Student: The target is the UPF0250 protein Q91_1753 from Gammaproteobacteria: MTDNPDDQHNALMDYPCEFTIKTMGLSNIEFDVIVVEIVRRHAPDLSENAVSSKFSKSKKYVSVSITLTAQNKQQMDAIYQDLTDCEHVLMSL

The starting nanobody, numbered sequentially along its chain, is: EVQLVESGGGLVQPGGSLTLSCAASGSISIFSAMAWYRQAPGKKRELVAGIASNGFTHYMDSVKGRFTISRDNAKNSVYLQMNSLRAEDTAVYYCTAAYEGTLDEEDFDYWGQGTLVTVSS

Co-folded model of the target and the binder:
Amino acid sequence: MTDNPDDQHNALMDYPCEFTIKTMGLSNIEFDVIVVEIVRRHAPDLSENAVSSKFSKSKKYVSVSITLTAQNKQQMDAIYQDLTDCEHVLMSL
Amino acid sequence: EVQLVESGGGLVQPGGSLTLSCAASGSISIFSAMAWYRQAPGKKRELVAGIASNGFTHYMDSVKGRFTISRDNAKNSVYLQMNSLRAEDTAVYYCTAAYEGTLDEEDFDYWGQGTLVTVSS
Repeated sequence: MTDNPDDQHNALMDYPCEFTIKTMGLSNIEFDVIVVEIVRRHAPDLSENAVSSKFSKSKKYVSVSITLTAQNKQQMDAIYQDLTDCEHVLMSL
Repeated sequence: EVQLVESGGGLVQPGGSLTLSCAASGSISIFSAMAWYRQAPGKKRELVAGIASNGFTHYMDSVKGRFTISRDNAKNSVYLQMNSLRAEDTAVYYCTAAYEGTLDEEDFDYWGQGTLVTVSS
């Protein structure tokens, strides 16, 4: 058996790899700007073409998706920690 | 077609606790988001808590630290543990599920019939 505690973090991912982060926030703020700033702290070469957004049906929420080349688990963990800490990020996937 | 059935509502004193359960008739792994909404008499329905397929959770400010949403894919169930209940938590609580999730109530594909929670001395 290959049961290593670290397997739950990296067992299925070969870095570098392409990864899409999906987030959701309120549409009455510049949520896309907030999310892009968080991701660029850890992926400074992120292009504007990597970012897409979609309003919810009522337009109360906006979903922002960012596709990046993830370099390692530490980078991705740091991004998700900052997203979790951000009050404007209501959900991330 | 999936059906959602809530249970666990009832009458409780302020400061008390309740656990709401939501049993799905099929696999919940197909939903990107599940949530609990509530509606008090004369008020708009509001999001209480949501949970994404990857386990990420969101809570409205007034319930943070008191309520915990969780899910159990093996039992096709979602739960809401409600602690330190207050009179303003009195409402009908609805379980919801969405294939492609925002937390927008209009994006949720399935709704339960609701379970009443009354917090009263």

Tutor: Every structure and binding effect we discuss is a computational prediction, with nothing measured.

Student: What does E100R/D107N do to the binder?

Tutor: Predicted affinity is lower. The substitutions remove two negative charges from CDR3 and add a positive one. Neither the starting design nor this mutant has a reliable placement on the target, so contacts cannot explain the drop. The starting design remains the parent.

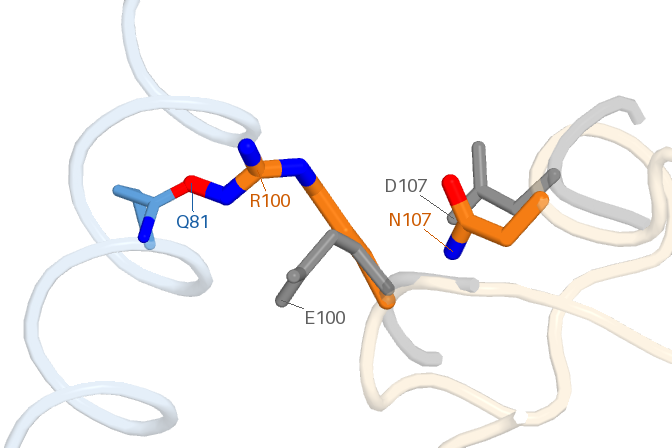
E100R/D107N near target Q81, with the old binder laid onto the new pose, old side chains in gray, new ones in orange and target residues in blue. In every panel, a dashed line is a polar contact in that particular model; the text goes by what most predictions agree on, which may be fewer bonds.

Student: What about A52I/N54I in CDR2?

Tutor: Predicted binding is reduced. A small side chain and a polar one both become branched and hydrophobic, but the binding arrangement stays uncertain, leaving the cause unclear. Neither substitution is kept.

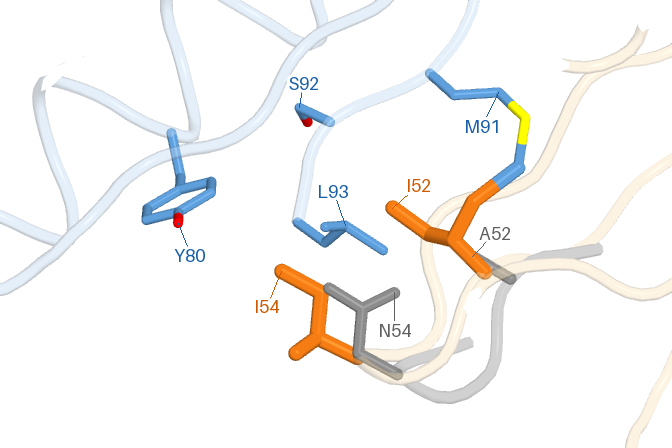
A52I/N54I with target Y80, M91, S92 and L93.

Student: And T102Y in CDR3?

Tutor: Predicted binding is essentially unchanged. Tyrosine offers a broad aromatic surface in place of a small threonine, yet the binder still finds no well-defined position. The parent stays the same.

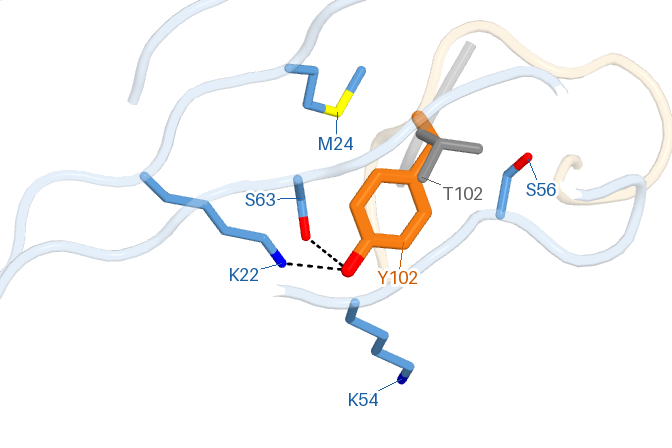
T102Y with target K22, M24, K54, S56 and S63.

Student: How does G101F/T102L fare in the same loop?

Tutor: Predicted affinity is far higher, and the binder now has a well-defined position. Its F101 rests against target K22, T23, M24, M91, S92 and L93, while its L102 meets target S56, Y61, V62 and S63. Phenylalanine plausibly suits this strand surface because methionine, leucine and the carbon chain of lysine offer nonpolar contact that glycine has no side chain to reach. The substitutions arrive together, so this comparison credits neither alone. The mutant becomes the parent.

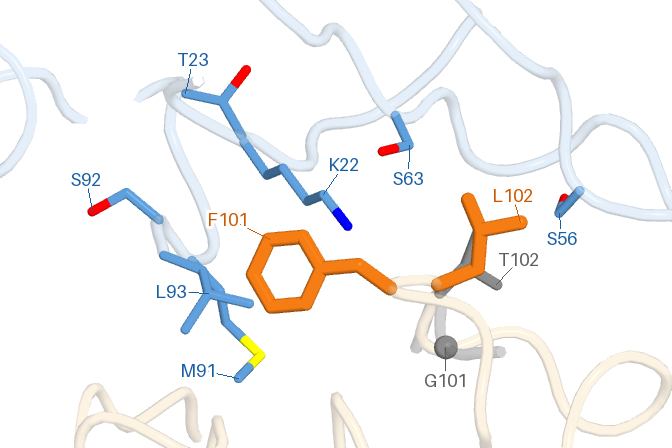
G101F/T102L with target K22, T23, S56, S63, M91, S92 and L93.

Student: What happens with S53D/F101N?

Tutor: Predicted binding is sharply reduced. In the parent, CDR2 residue S53 only grazes target L93, whereas the binder's F101 covers the patch around target M24 and M91. The mutant can no longer be placed reliably. Trading that ring for a small polar amide is a likely cause, although the new charge at binder position 53 may contribute. The parent stands.

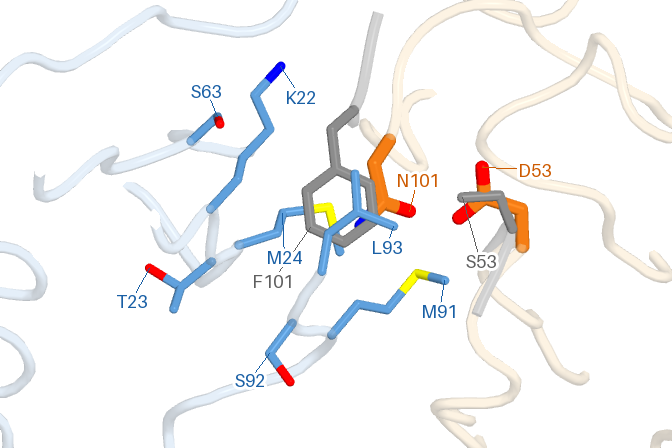
S53D/F101N with target K22, T23, M24, S63, M91, S92 and L93.

Student: What does I51F do in CDR2?

Tutor: It gives much lower predicted affinity and is dropped. The binder's I51 has only marginal contact with target M91, yet with phenylalanine the complex becomes uncertain. So slight a contact does not explain the loss. Perhaps the ring disturbs the nanobody's own packing.

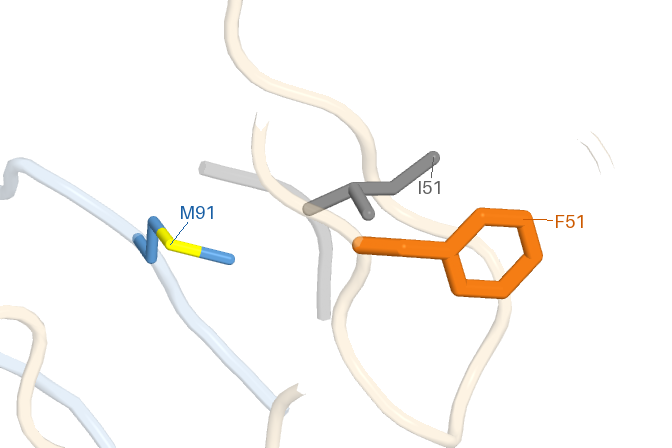
I51F with target M91.

Student: And F56S, also in CDR2?

Tutor: Predicted binding is greatly improved. The binder's F56 lies against target M91 and S92, and its replacement, serine, hydrogen bonds to the backbone of S92. A small hydroxyl side chain seems to suit this accessible stretch of strand backbone better than a bulky ring. The gain comes despite the loss of a backbone hydrogen bond between binder E106 and target K57. F56S is carried into the new parent.

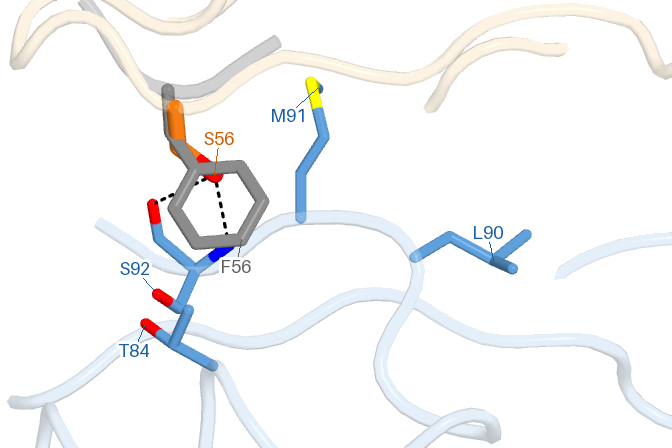
F56S with target T84, L90, M91 and S92.

Student: How does S32F/F101Y compare with that parent?

Tutor: Its predicted affinity is far lower. CDR1 residue S32 only brushes target L93, while the binder's F101 sits on the methionine patch. With both enlarged, no dependable binding arrangement remains. Either the new ring or the added hydroxyl could interfere, and this mutant cannot separate them. Neither is kept.

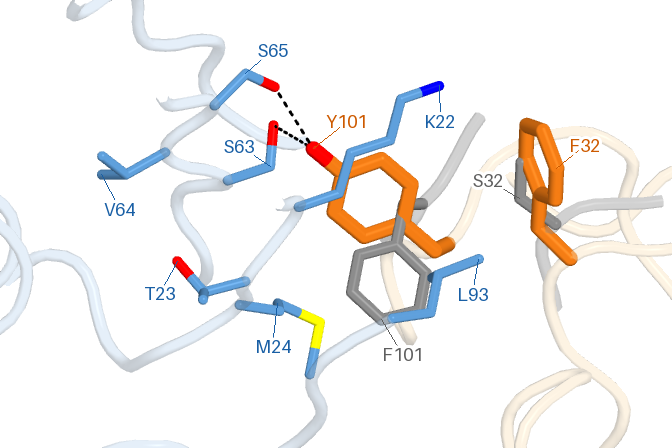
S32F/F101Y with target K22, T23, M24, S63, V64, S65 and L93.

Student: What about S32I/H58K?

Tutor: Predicted binding is strongly reduced. The binder's I32 reaches target K22, in place of serine's faint contact with L93. In CDR2, H58 touches target L90 and M91, but lysine retains only M91. Binder A52 also loses target M91, and binder S56 loses its hydrogen bond to target S92. This suggests that CDR2 is unseated, though either substitution could be responsible. The parent is retained.

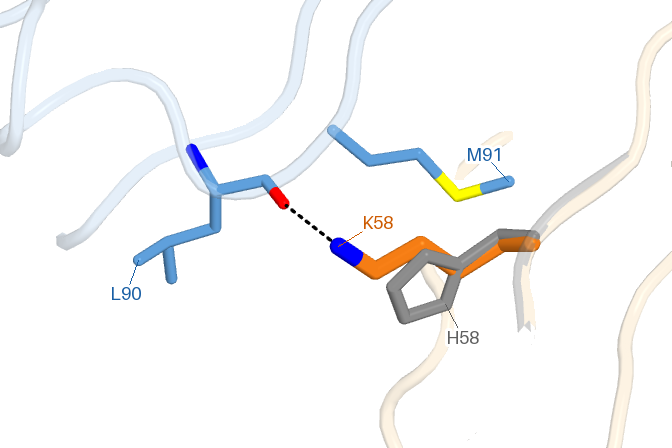
H58K with target L90 and M91, the old binder laid onto the new pose.

Student: What comes of N54P/L103F?

Tutor: Much lower predicted affinity, so the pair is discarded. CDR2 residue N54 hydrogen bonds to the backbone of target S92 and leans on L93. Proline, which cannot donate a hydrogen bond, makes no consistent contact, and binder A52 loses target M91 as well. In CDR3, F103 touches target M24 and M91 just as leucine does. The contacts point toward the proline, but they do not clear the phenylalanine.

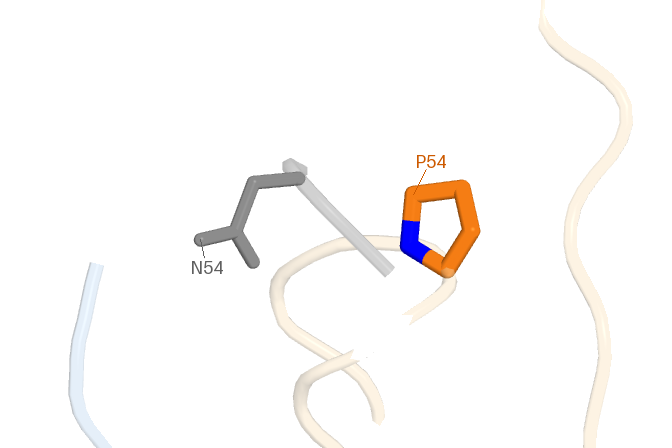
N54P, with the old binder laid onto the new pose and no target residue close enough to draw.

Student: And L103G by itself?

Tutor: Predicted binding is greatly reduced. The binder's L103 lies against target M24 and M91, and without its side chain the whole placement becomes uncertain. This single substitution shows that the leucine matters, probably by covering the methionines, although glycine may also make the loop too flexible. The parent keeps L103.

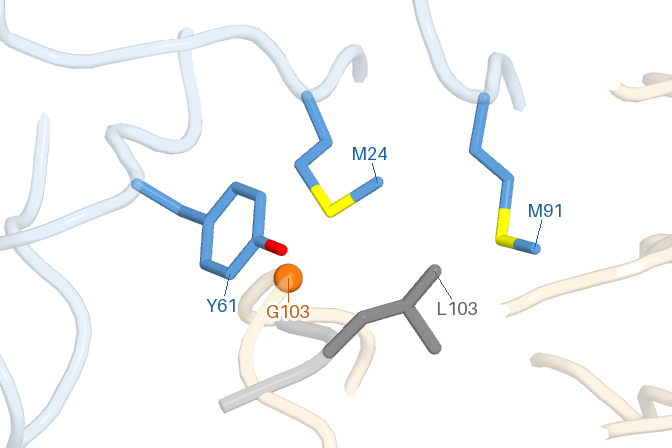
L103G with target M24, Y61 and M91.

Student: How about H58I/F101S?

Tutor: Predicted affinity is far lower. The binder gives up both the histidine against target L90 and M91 and the phenyl ring spanning target K22 to M24 and M91 to L93. No reliable complex emerges. Serine presumably cannot cover that surface, much like asparagine, but the share due to H58I is unknown. The parent stays.

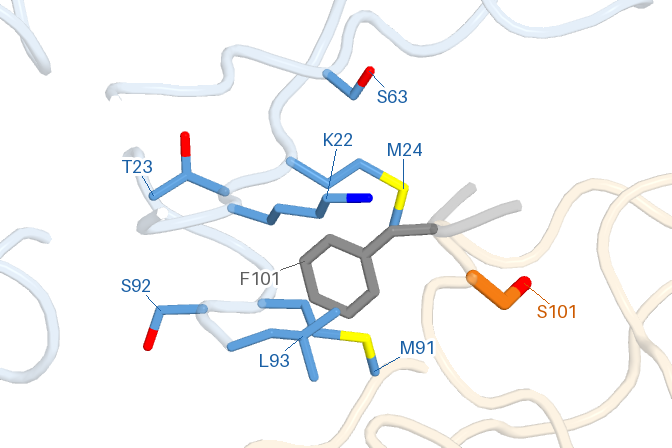
F101S with target K22, T23, M24, S63, M91, S92 and L93.

Student: What does G50I do at the start of CDR2?

Tutor: It sharply reduces predicted binding. Isoleucine makes real contact with target M91, which glycine hardly reaches, but binder A52 loses that same methionine and binder S56 loses its bond to the target S92 backbone. Contact with target Y61 also passes from binder L102 to L103. The added bulk appears to gain its contact by displacing useful neighbours, and G50 is retained.

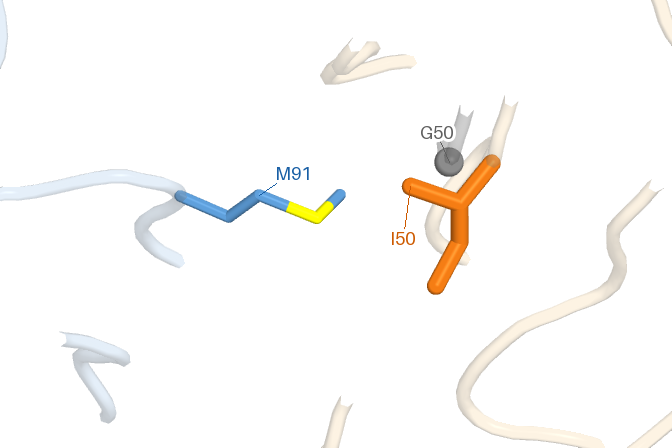
G50I with target M91.

Student: What about L102T, which restores the starting residue?

Tutor: Predicted affinity is much higher, and this mutant becomes the parent. Leucine's contacts with target S56, Y61, V62 and S63 disappear, and threonine only skims target M24 and M91. Meanwhile, binder L103 gains target Y61 and L90, and binder D104 gains a hydrogen bond to the backbone of target K57. There are costs: binder H58 loses target M91, and binder D107 no longer nestles against target S56 and K57. The smaller residue may let CDR3 settle so that its neighbours fit better. At least with F56S present, the leucine that arrived with F101 is a liability.

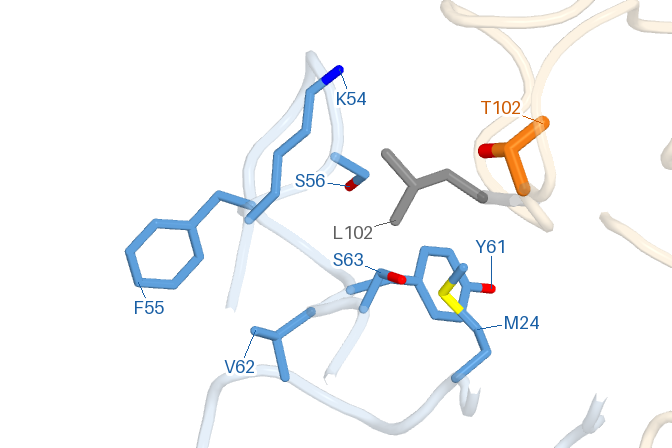
L102T with target M24, K54, F55, S56, Y61, V62 and S63.

Student: How does T57S/E106D fare?

Tutor: Predicted binding is about the same. At binder position 57 in CDR2, either residue just brushes target L90 and M91. In CDR3, E106 touches target K57 and S58, while the shorter aspartate keeps only K57. Both substitutions preserve the side chain's chemistry, which may be why they are tolerated. The parent is not replaced.

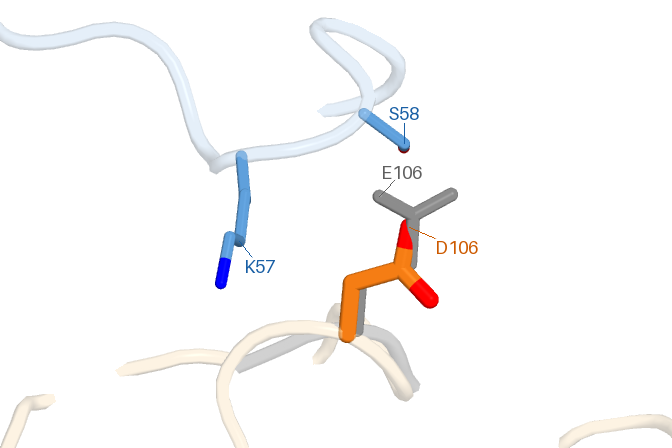
E106D with target K57 and S58.

Student: And F101Y on its own?

Tutor: Predicted affinity is far lower. Tyrosine keeps most of phenylalanine's contacts, reaches target S63 and hydrogen bonds to the backbone of target M91 and S92. Binder E106 also gains a backbone hydrogen bond with target K57, and binder D107 packs against that lysine. These added contacts do not explain the loss. One possibility is that burying the hydroxyl costs more in lost water interactions or strain than its bonds repay. The parent keeps F101.

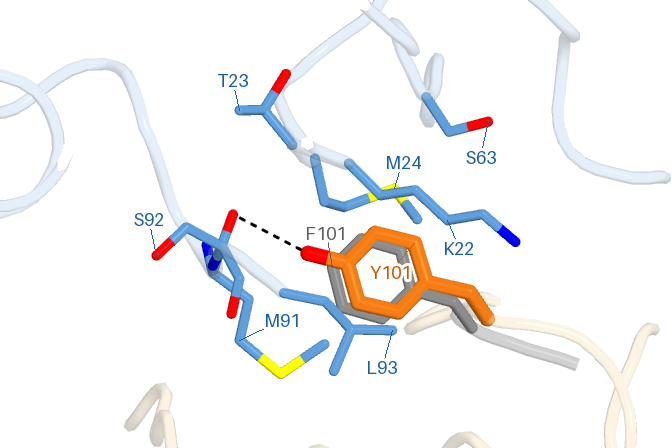
F101Y with target K22, T23, M24, S63, M91, S92 and L93.

Student: Which design ranks highest overall?

Tutor: The parent obtained with L102T, which differs from the start only by F56S/G101F. It has far higher predicted affinity than the start and a confidently modelled interface: EVQLVESGGGLVQPGGSLTLSCAASGSISIFSAMAWYRQAPGKKRELVAGIASNGSTHYMDSVKGRFTISRDNAKNSVYLQMNSLRAEDTAVYYCTAAYEFTLDEEDFDYWGQGTLVTVSS

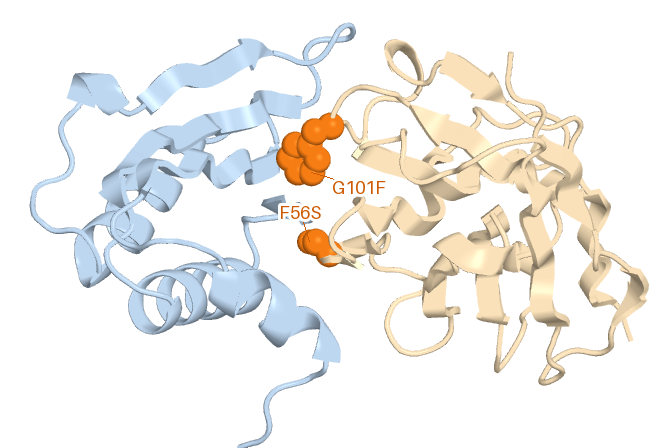
The whole final complex, with the target in pale blue, the binder in pale orange and the side chains that differ from the start as orange spheres.

Student: So what does this target want from a binder?

Tutor: The predictions favor nonpolar CDR3 side chains on the strands around target M24 and M91: phenylalanine at binder position 101, and leucine at 103, which also reaches target Y61 and L90. Between them, at 102, threonine does better than leucine.

In CDR2, they favor compact polar residues, N54 and S56, that hydrogen bond to the backbone of target S92, with binder A52 against target M91 and binder H58 against target L90.

Acidic CDR3 residues complete the modelled interface. E100 forms a salt bridge with target K54, while D104, E106 and D107 engage the target loop from S56 to S58, though no mutant isolates their individual contributions.

The predictions argue against extra bulk at binder positions 50 and 51, phenylalanine at 56, removing the side chain at 103, and polar groups at 101, even tyrosine's hydroxyl. An added contact is no guarantee of higher predicted affinity, especially when neighbouring residues lose theirs.